# Reading the interface of a minibinder to a DUF6285 protein

The target is a DUF6285 domain-containing protein from Chloroflexota: MYDRPTAQELIEAVRLHLEQAIIPAVKADRKLYFQTLVAINVLKIVEREMTLREDHLEAEWERMNTFIEGGSLFEFARTDQREDVLRLANRTLCQEIRQGKYDDDDHALFAHLKQTVMEQLEVANPRYLKKLAAEDTDPSRDAWHNR

The starting binder has 71 residues: MSLFDFKGRTKREQNLSLLGIQYAIYQGYRKKILKNFFDSEFDFEDFLDKIDDPKEALKYADEYYDYLNEQ

Predicted structure:
């Protein structure tokens, strides 16, 4: 049993301390200031992953299950076991793509894979994801043909 | 350049490129951040612009497939 404060709340507390107390205190030391900014960014990535992981796993599986069978295994698995189910499904998907199974697909696989990339960007670099969204509103074409 | 711009590529190449890009994002930011934590400035947006190249994306797709087969 894991009560409050949660691991996520503890990480947030450390990050806020770095931002509010440590950054001002080390501003004159260029190396330490930079290293503290990197540490803050890493903690922000961890916080987003902890917030989004279950929703992203479910969303990826819901799309994946249209290509690879295995829905009951995923549904009843623990969160850590769900990664194993997705890993095996992705291995199978990689093999099938390389063998040409989806060469005549009508963009369904592409849309699924693009969404997975966007979900990973939401964790890793949401600013870049916003930049891509602005590019997608370009009136010249749909998202996969934009420059 | 757009991360999803695959004009002129086959469907297979487009799908493999997306697999490579997702692997590069997931493994790349974790490994490169840890490696560069103390003494370098990692520009993740510049990294993403470089894996936008289809040849680079396809190389990451091969790495991803090797990774999945090691598990």
């Amino acid at each position: 049993m894991y009560d409050r404060p949660t691991a996520q709340e503890l990480i947030e507390a450390v990050r806020l301390h770095l931002e509010q107390a440590i950054i001002p205190a080390v501003k004159a030391d260029r190396k330490l200031y930079f290293q503290t900014l990197v540490a803050i960014n890493v903690l922000k990535i961890v916080e987003r992953e902890m917030t989004l992981r279950e929703d992203h796993l479910e969303a990826e599986w819901e799309r994946m299950n249209t290509f690879i069978e295995g829905g009951s295994l995923f549904e009843f698995a623990r969160t850590d076991q769900r990664e194993d189910v997705l890993r095996l499904a992705n291995r199978t998907l990689c093999q099938e793509i390389r063998q040409g199974k989806y060469d005549d697909d009508d963009h369904a696989l592409f849309a699924h894979l693009k969404q997975t990339v966007m979900e990973q960007l939401e964790v890793a670099n949401p600013r870049y994801l916003k930049k891509l969204a602005a590019e997608d509103t370009d009136p010249s074409r749909d998202a996969w043909h934009n420059r | 350049m757009s991360l999803f711009d695959f004009k002129g590529r086959t469907k297979r190449e487009q799908n493999l490129s997306l697999l490579g890009i997702q692997y590069a994002i997931y493994q790349g930011y974790r490994k490169k951040i840890l490696k560069n934590f103390f003494d370098s400035e990692f520009d993740f947006e510049d990294f993403l612009d470089k894996i936008d190249d289809p040849k680079e994306a396809l190389k990451y797709a091969d790495e991803y497939y090797d990774y999945l087969n090691e598990q």

The site is mostly helical. The binder's first helix runs past target Ile97, Phe110, Leu113 and Val117 and on to Val38. Its second helix meets target Tyr128, and its third lies along target Arg87 to Arg98.

Every structure and binding outcome here is computed, not measured. Each candidate is compared with the current lead, initially the starting binder.

## L3T

Should L3T go into affinity maturation?

Prediction: Optional; binding seems unaffected. Leu3, in the binder's opening loop, rests against target Leu132, whereas the smaller, polar threonine finds no lasting partner. That hydrophobic contact appears dispensable, and the lead stays.

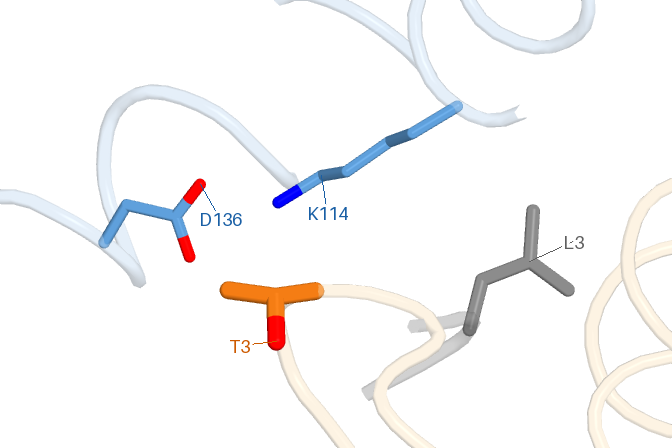
L3T near target Lys114 and Asp136, with the old binder overlaid on the new pose (old side chain gray, new orange, target residues blue). Only one of the repeated predictions is pictured each time, with dashes for its possible hydrogen bonds; the text counts only contacts that most of the models share.

## D52K

Would you expect D52K to help the binder engage the target?

Prediction: Yes, it should help. Asp52, in the second helix, has no consistent contact, and lysine only grazes target Tyr128. Nearby, however, binder Phe44 gains contact with Tyr128 and binder Glu45 forms a salt bridge with target Lys131. The charge reversal may help indirectly by settling this acidic helix. This candidate becomes the current lead.

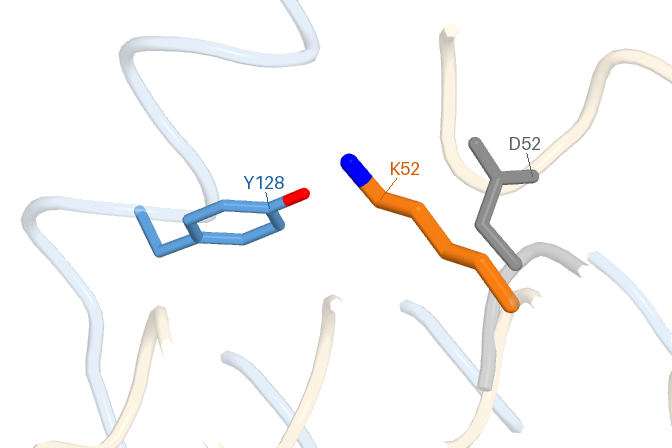
D52K beside target Tyr128.

## Q22L, R30N and D62H

What do Q22L, R30N and D62H do to binding?

Prediction: They weaken it. Leucine at 22 keeps glutamine's contacts with target Thr116 and Val117 and adds Gln120. But binder Arg30 and Asp62 formed salt bridges with target Glu49 and Arg98, respectively, and neither replacement preserves its pairing. Those losses are plausible causes, though neither is tested alone.

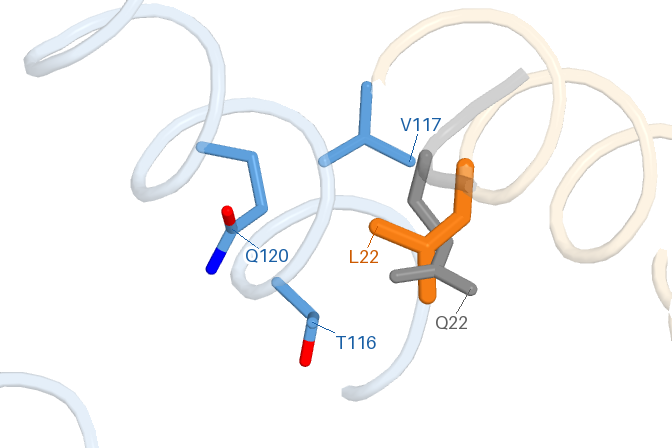
Q22L with target Thr116, Val117 and Gln120.

## L16M

Does L16M favor binding or disfavor it?

Prediction: Neither, it seems. Methionine, flexible and similarly hydrophobic, takes over leucine's place in the first helix against target Ile97 and Arg98. The lead is unchanged.

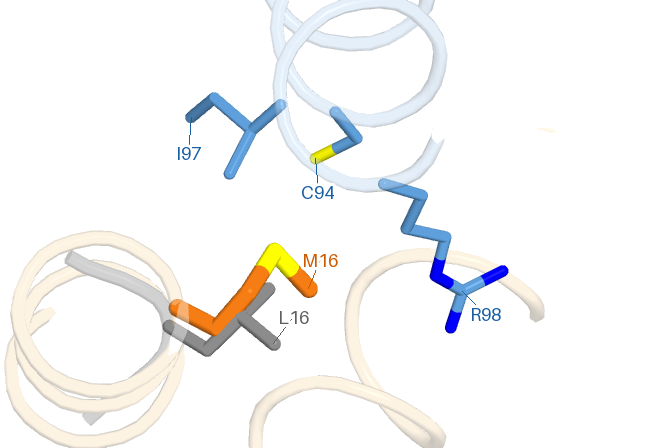
L16M among target Cys94, Ile97 and Arg98.

## F42Y, L48I and Q71E

True or false: the candidate with F42Y, L48I and Q71E binds about as well as the current lead?

Prediction: True, about equally. Isoleucine at 48 preserves leucine's contact with target Tyr128. Tyrosine at 42 loses a faint touch on target Phe34. Glutamate at the binder's tip sits more loosely against target Arg87, which gains hydrogen bonds to the nearby binder backbone. Nothing carries forward.

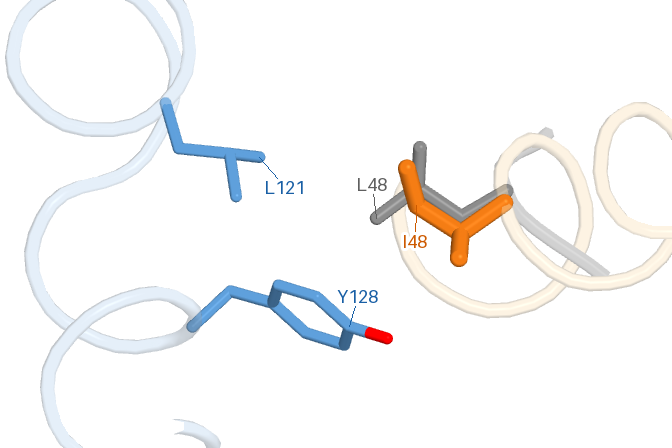
L48I near target Leu121 and Tyr128.

## F4E, L16M and D62P

Good or bad for binding: F4E, L16M and D62P?

Prediction: Very bad, and no reliable bound arrangement emerges. L16M is tolerated alone, so suspicion falls on the others. Glutamate puts a charge where binder Phe4 lay against target Lys114, Val117, Met118 and Leu132, a largely hydrophobic patch. Proline removes binder Asp62's salt bridge to target Arg98 and may distort the third helix.

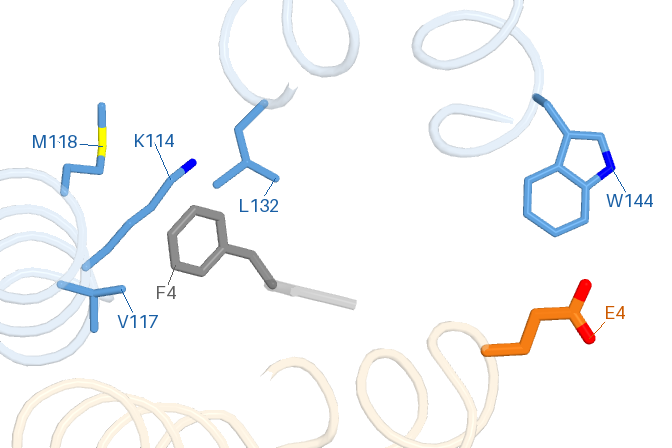
F4E overlaid on the earlier pose, near target Lys114, Val117, Met118 and Leu132.

## E41H

Does E41H belong in affinity maturation?

Prediction: It is optional, with binding apparently unchanged. Binder Glu41 leans on target Phe34 from a loop, and histidine lets that contact go. Binder Ala61 also loses its backbone hydrogen bond to target Arg98. Neither seems essential, and the lead stands.

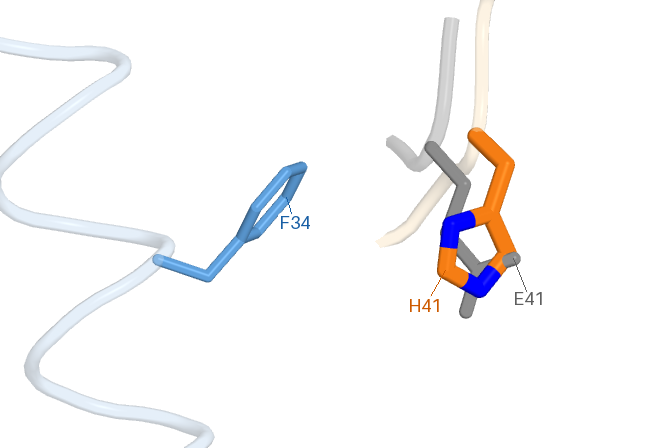
E41H near target Phe34.

## F37I, E41F and L68Q

Would you expect F37I, E41F and L68Q to aid engagement?

Prediction: No, they should hinder it. Phenylalanine at 41 still meets target Phe34. At 37, the smaller isoleucine keeps target Val38 but loses Ala39. Binder Leu68 lay along target Arg87, Asn90 and Arg91, whereas polar glutamine only skims Arg91. Reduced hydrophobic packing at either position could explain the decline.

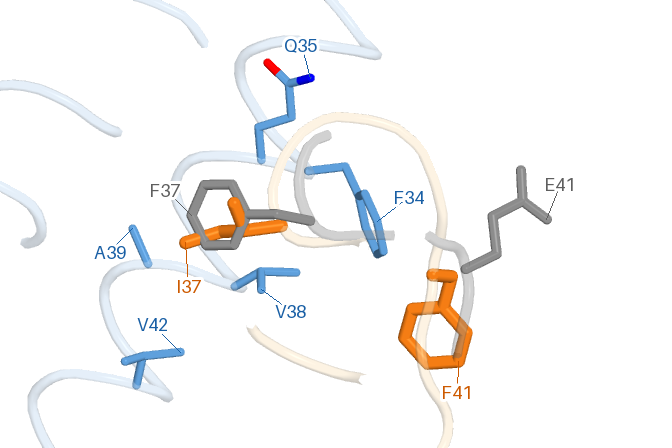
F37I and E41F with target Phe34, Val38 and Ala39.

## L18F, F37V and K52Q

How do L18F, F37V and K52Q affect binding?

Prediction: They weaken it. Phenylalanine at 18 adds target Val117 to leucine's contacts, but binder Phe6 and Gln14 lose target Phe110, possibly through crowding. Valine at 37 scarcely reaches the surface that phenylalanine covered. Glutamine at 52 hydrogen-bonds to target Tyr128 but gives up the lysine that helped earlier. Any of these could contribute.

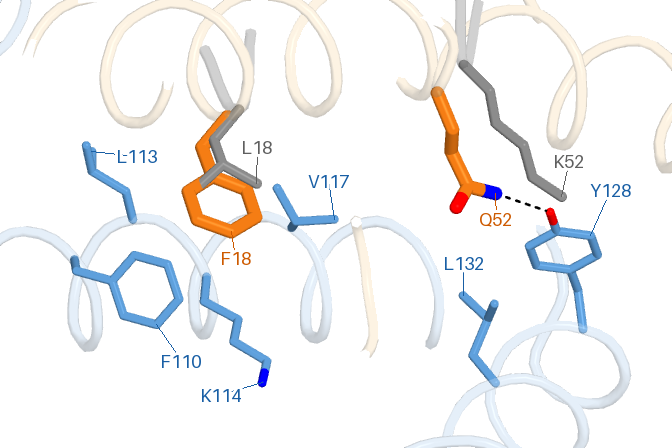
L18F and K52Q with target Phe110, Leu113, Val117 and Tyr128.

## E41I

Does E41I favor or disfavor binding?

Prediction: Neither, apparently. Isoleucine rests on target Phe34, as glutamate did. Together with the histidine result, this suggests that the loop position is permissive. The lead remains the same.

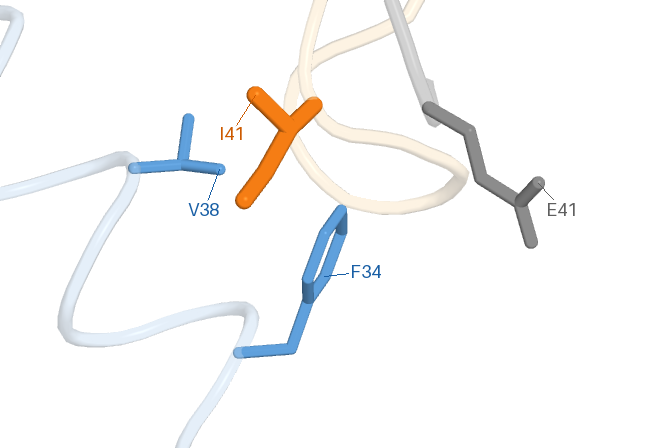
E41I near target Phe34 and Val38.

## R12K, L18F and A61Q

True or false: R12K, L18F and A61Q leave binding about equal to the current lead's?

Prediction: False; the candidate binds far worse. Lysine at 12 retains a hydrogen bond to the backbone of target Arg98, but loses arginine's contact with target Ile97 and salt bridge to Asp103. Charge alone may not substitute for arginine's longer reach and broad tip. Phenylalanine at 18 again adds target Val117, and glutamine at 61 hydrogen-bonds to Arg98, as alanine's backbone did. Blame cannot be assigned to one replacement.

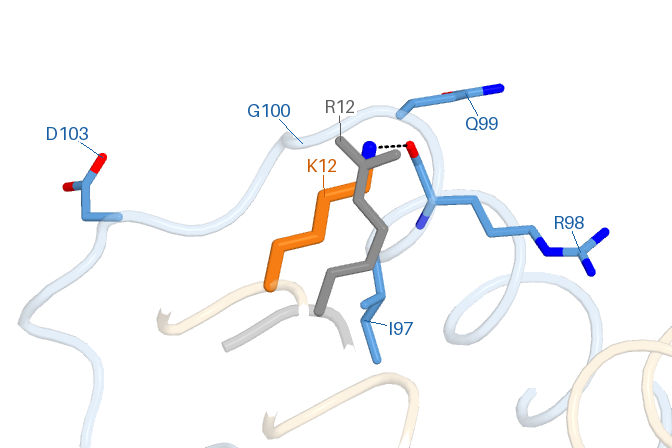
R12K with target Ile97, Arg98 and Asp103.

## D39N, F42L and D62V

Are D39N, F42L and D62V good or bad for binding?

Prediction: Bad. Binder Asp39 and Asp62 give up salt bridges to target Lys31 and Arg98, respectively, while leucine at 42 loses a marginal contact with target Phe34. Every candidate replacing Asp62 so far has declined, which hints that its charge matters, though other replacements always accompany it.

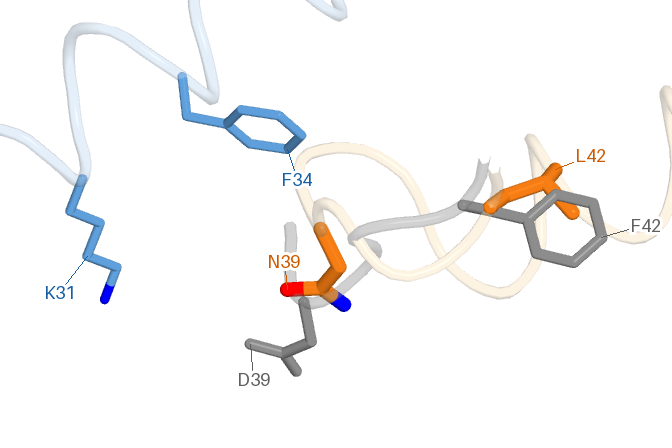
D39N and F42L near target Lys31 and Phe34.

## L3I, N15Y and D39G

Should L3I, N15Y and D39G go into affinity maturation?

Prediction: Yes; they seem to boost binding. Asn15, in the first helix, touched target Ile97, Leu109 and Leu113. Tyrosine keeps these, adds target Tyr102 and Phe110, and hydrogen-bonds to the backbone of Tyr102 and Asp106. A ring with a polar tip plausibly suits this hydrophobic hollow edged by a loop.

Isoleucine at 3 maintains contact with target Leu132. Glycine at 39 gives up the bridge to target Lys31, while neighboring binder Asn36 gains target Phe34 and Val38. The credit cannot be divided, and all three replacements enter the new current lead.

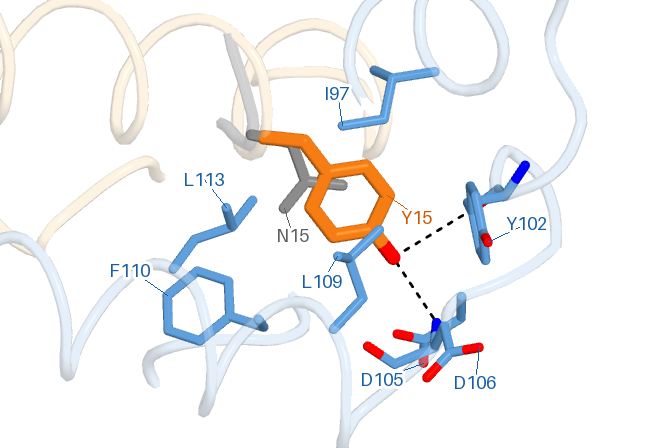
N15Y among target Ile97, Tyr102, Asp106, Phe110 and Leu113.

## Q14L, I21F and Y29K

Would you expect Q14L, I21F and Y29K to help engagement?

Prediction: No, they should hamper it. Leucine at 14 sits closer to target Phe110, and phenylalanine at 21 reaches target Tyr128 as well as Val117. However, lysine at 29 loses tyrosine's contact with target Ile45, and binder Tyr15 loses its hydrogen bond to target Tyr102. These losses may outweigh the added packing.

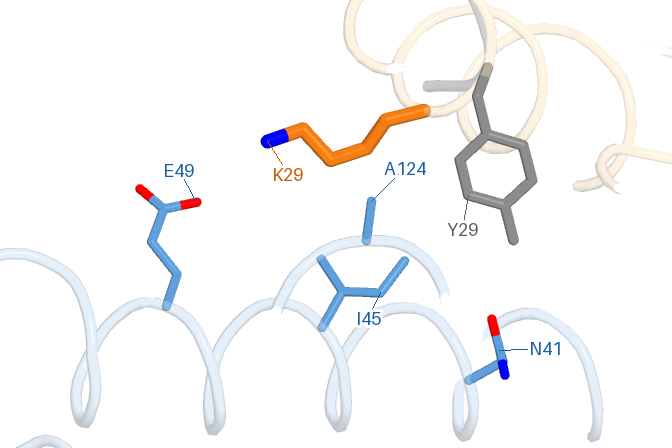
Y29K near target Asn41, Ile45, Glu49 and Ala124.

## K32L

What does K32L do to binding?

Prediction: It weakens it. Neither side chain has a lasting target contact, so direct interactions do not explain this. Binder Tyr29 loses target Ile45, and binder Asn36 loses target Phe34 and Val38, suggesting a shift at this end of the first helix.

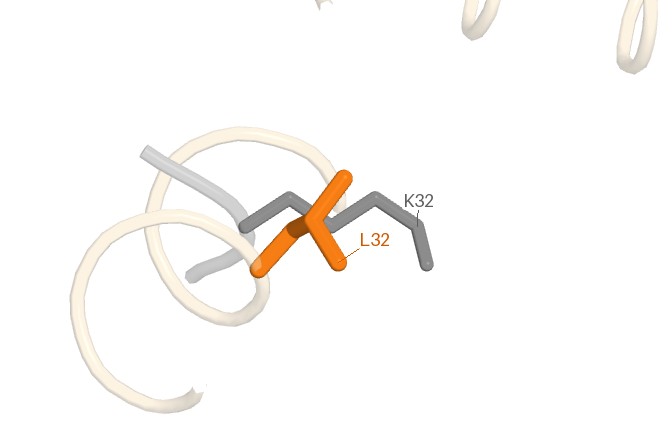
K32L, with no target residue close enough to be drawn.

## L18I, L19F and E45R

Do L18I, L19F and E45R favor binding or disfavor it?

Prediction: They strongly disfavor it. Isoleucine at 18 retains target Phe110 and Leu113, but bulkier phenylalanine at 19 trades Leu113 for target Asn90. Arginine at 45 loses contact with target Tyr128 and turns the salt bridge with Lys131 into a meeting of positive charges. Repulsion and disturbed packing may both contribute.

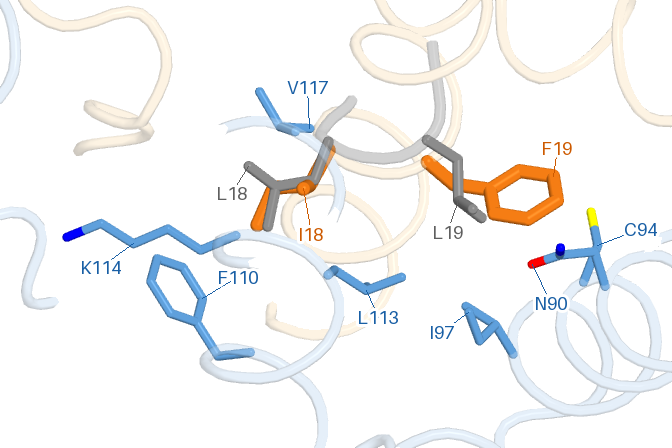
L18I and L19F with target Asn90, Cys94, Phe110 and Leu113.

## The final design

The best design overall carries L3I, N15Y, D39G and D52K. It is predicted to bind far better than the start, with a confidently modelled interface.

Its sequence is: MSIFDFKGRTKREQYLSLLGIQYAIYQGYRKKILKNFFGSEFDFEDFLDKIKDPKEALKYADEYYDYLNEQ

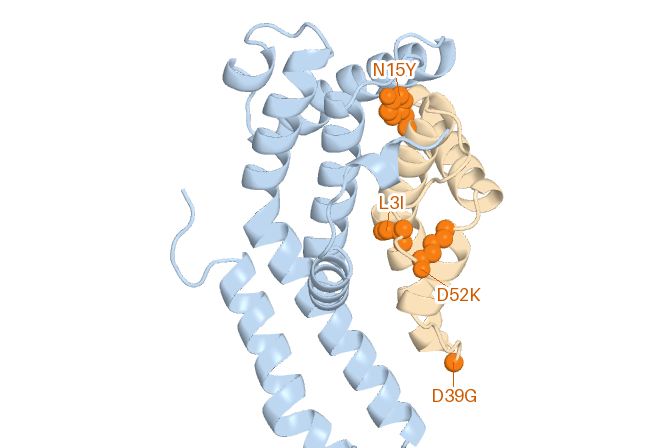
The final complex, with the target pale blue, the binder pale orange and side chains that differ from the start as orange spheres.

## What this target wants

The predictions favor a hydrophobic first helix, with binder Tyr15, Leu18 and Leu19 around target Leu113, and leucine or methionine at 16 against target Ile97. They also favor keeping binder Phe4, Tyr29, Phe37 and Leu68, which extend the packing.

Around that core, they favor complementary charges: binder Arg12 with target Asp103, Arg30 with Glu49, Glu45 with Lys131, and Asp62 with Arg98. Binder lysines at 32 and 52 seem to help indirectly, while positions 3 and 41 tolerate variety.

The changes to avoid appear to be a charge at 4, a smaller side chain at 37, extra bulk at 18 or 19, a positive charge at 45 and loss of the acid at 62. These cautions come from combined replacements, so each remains an inference.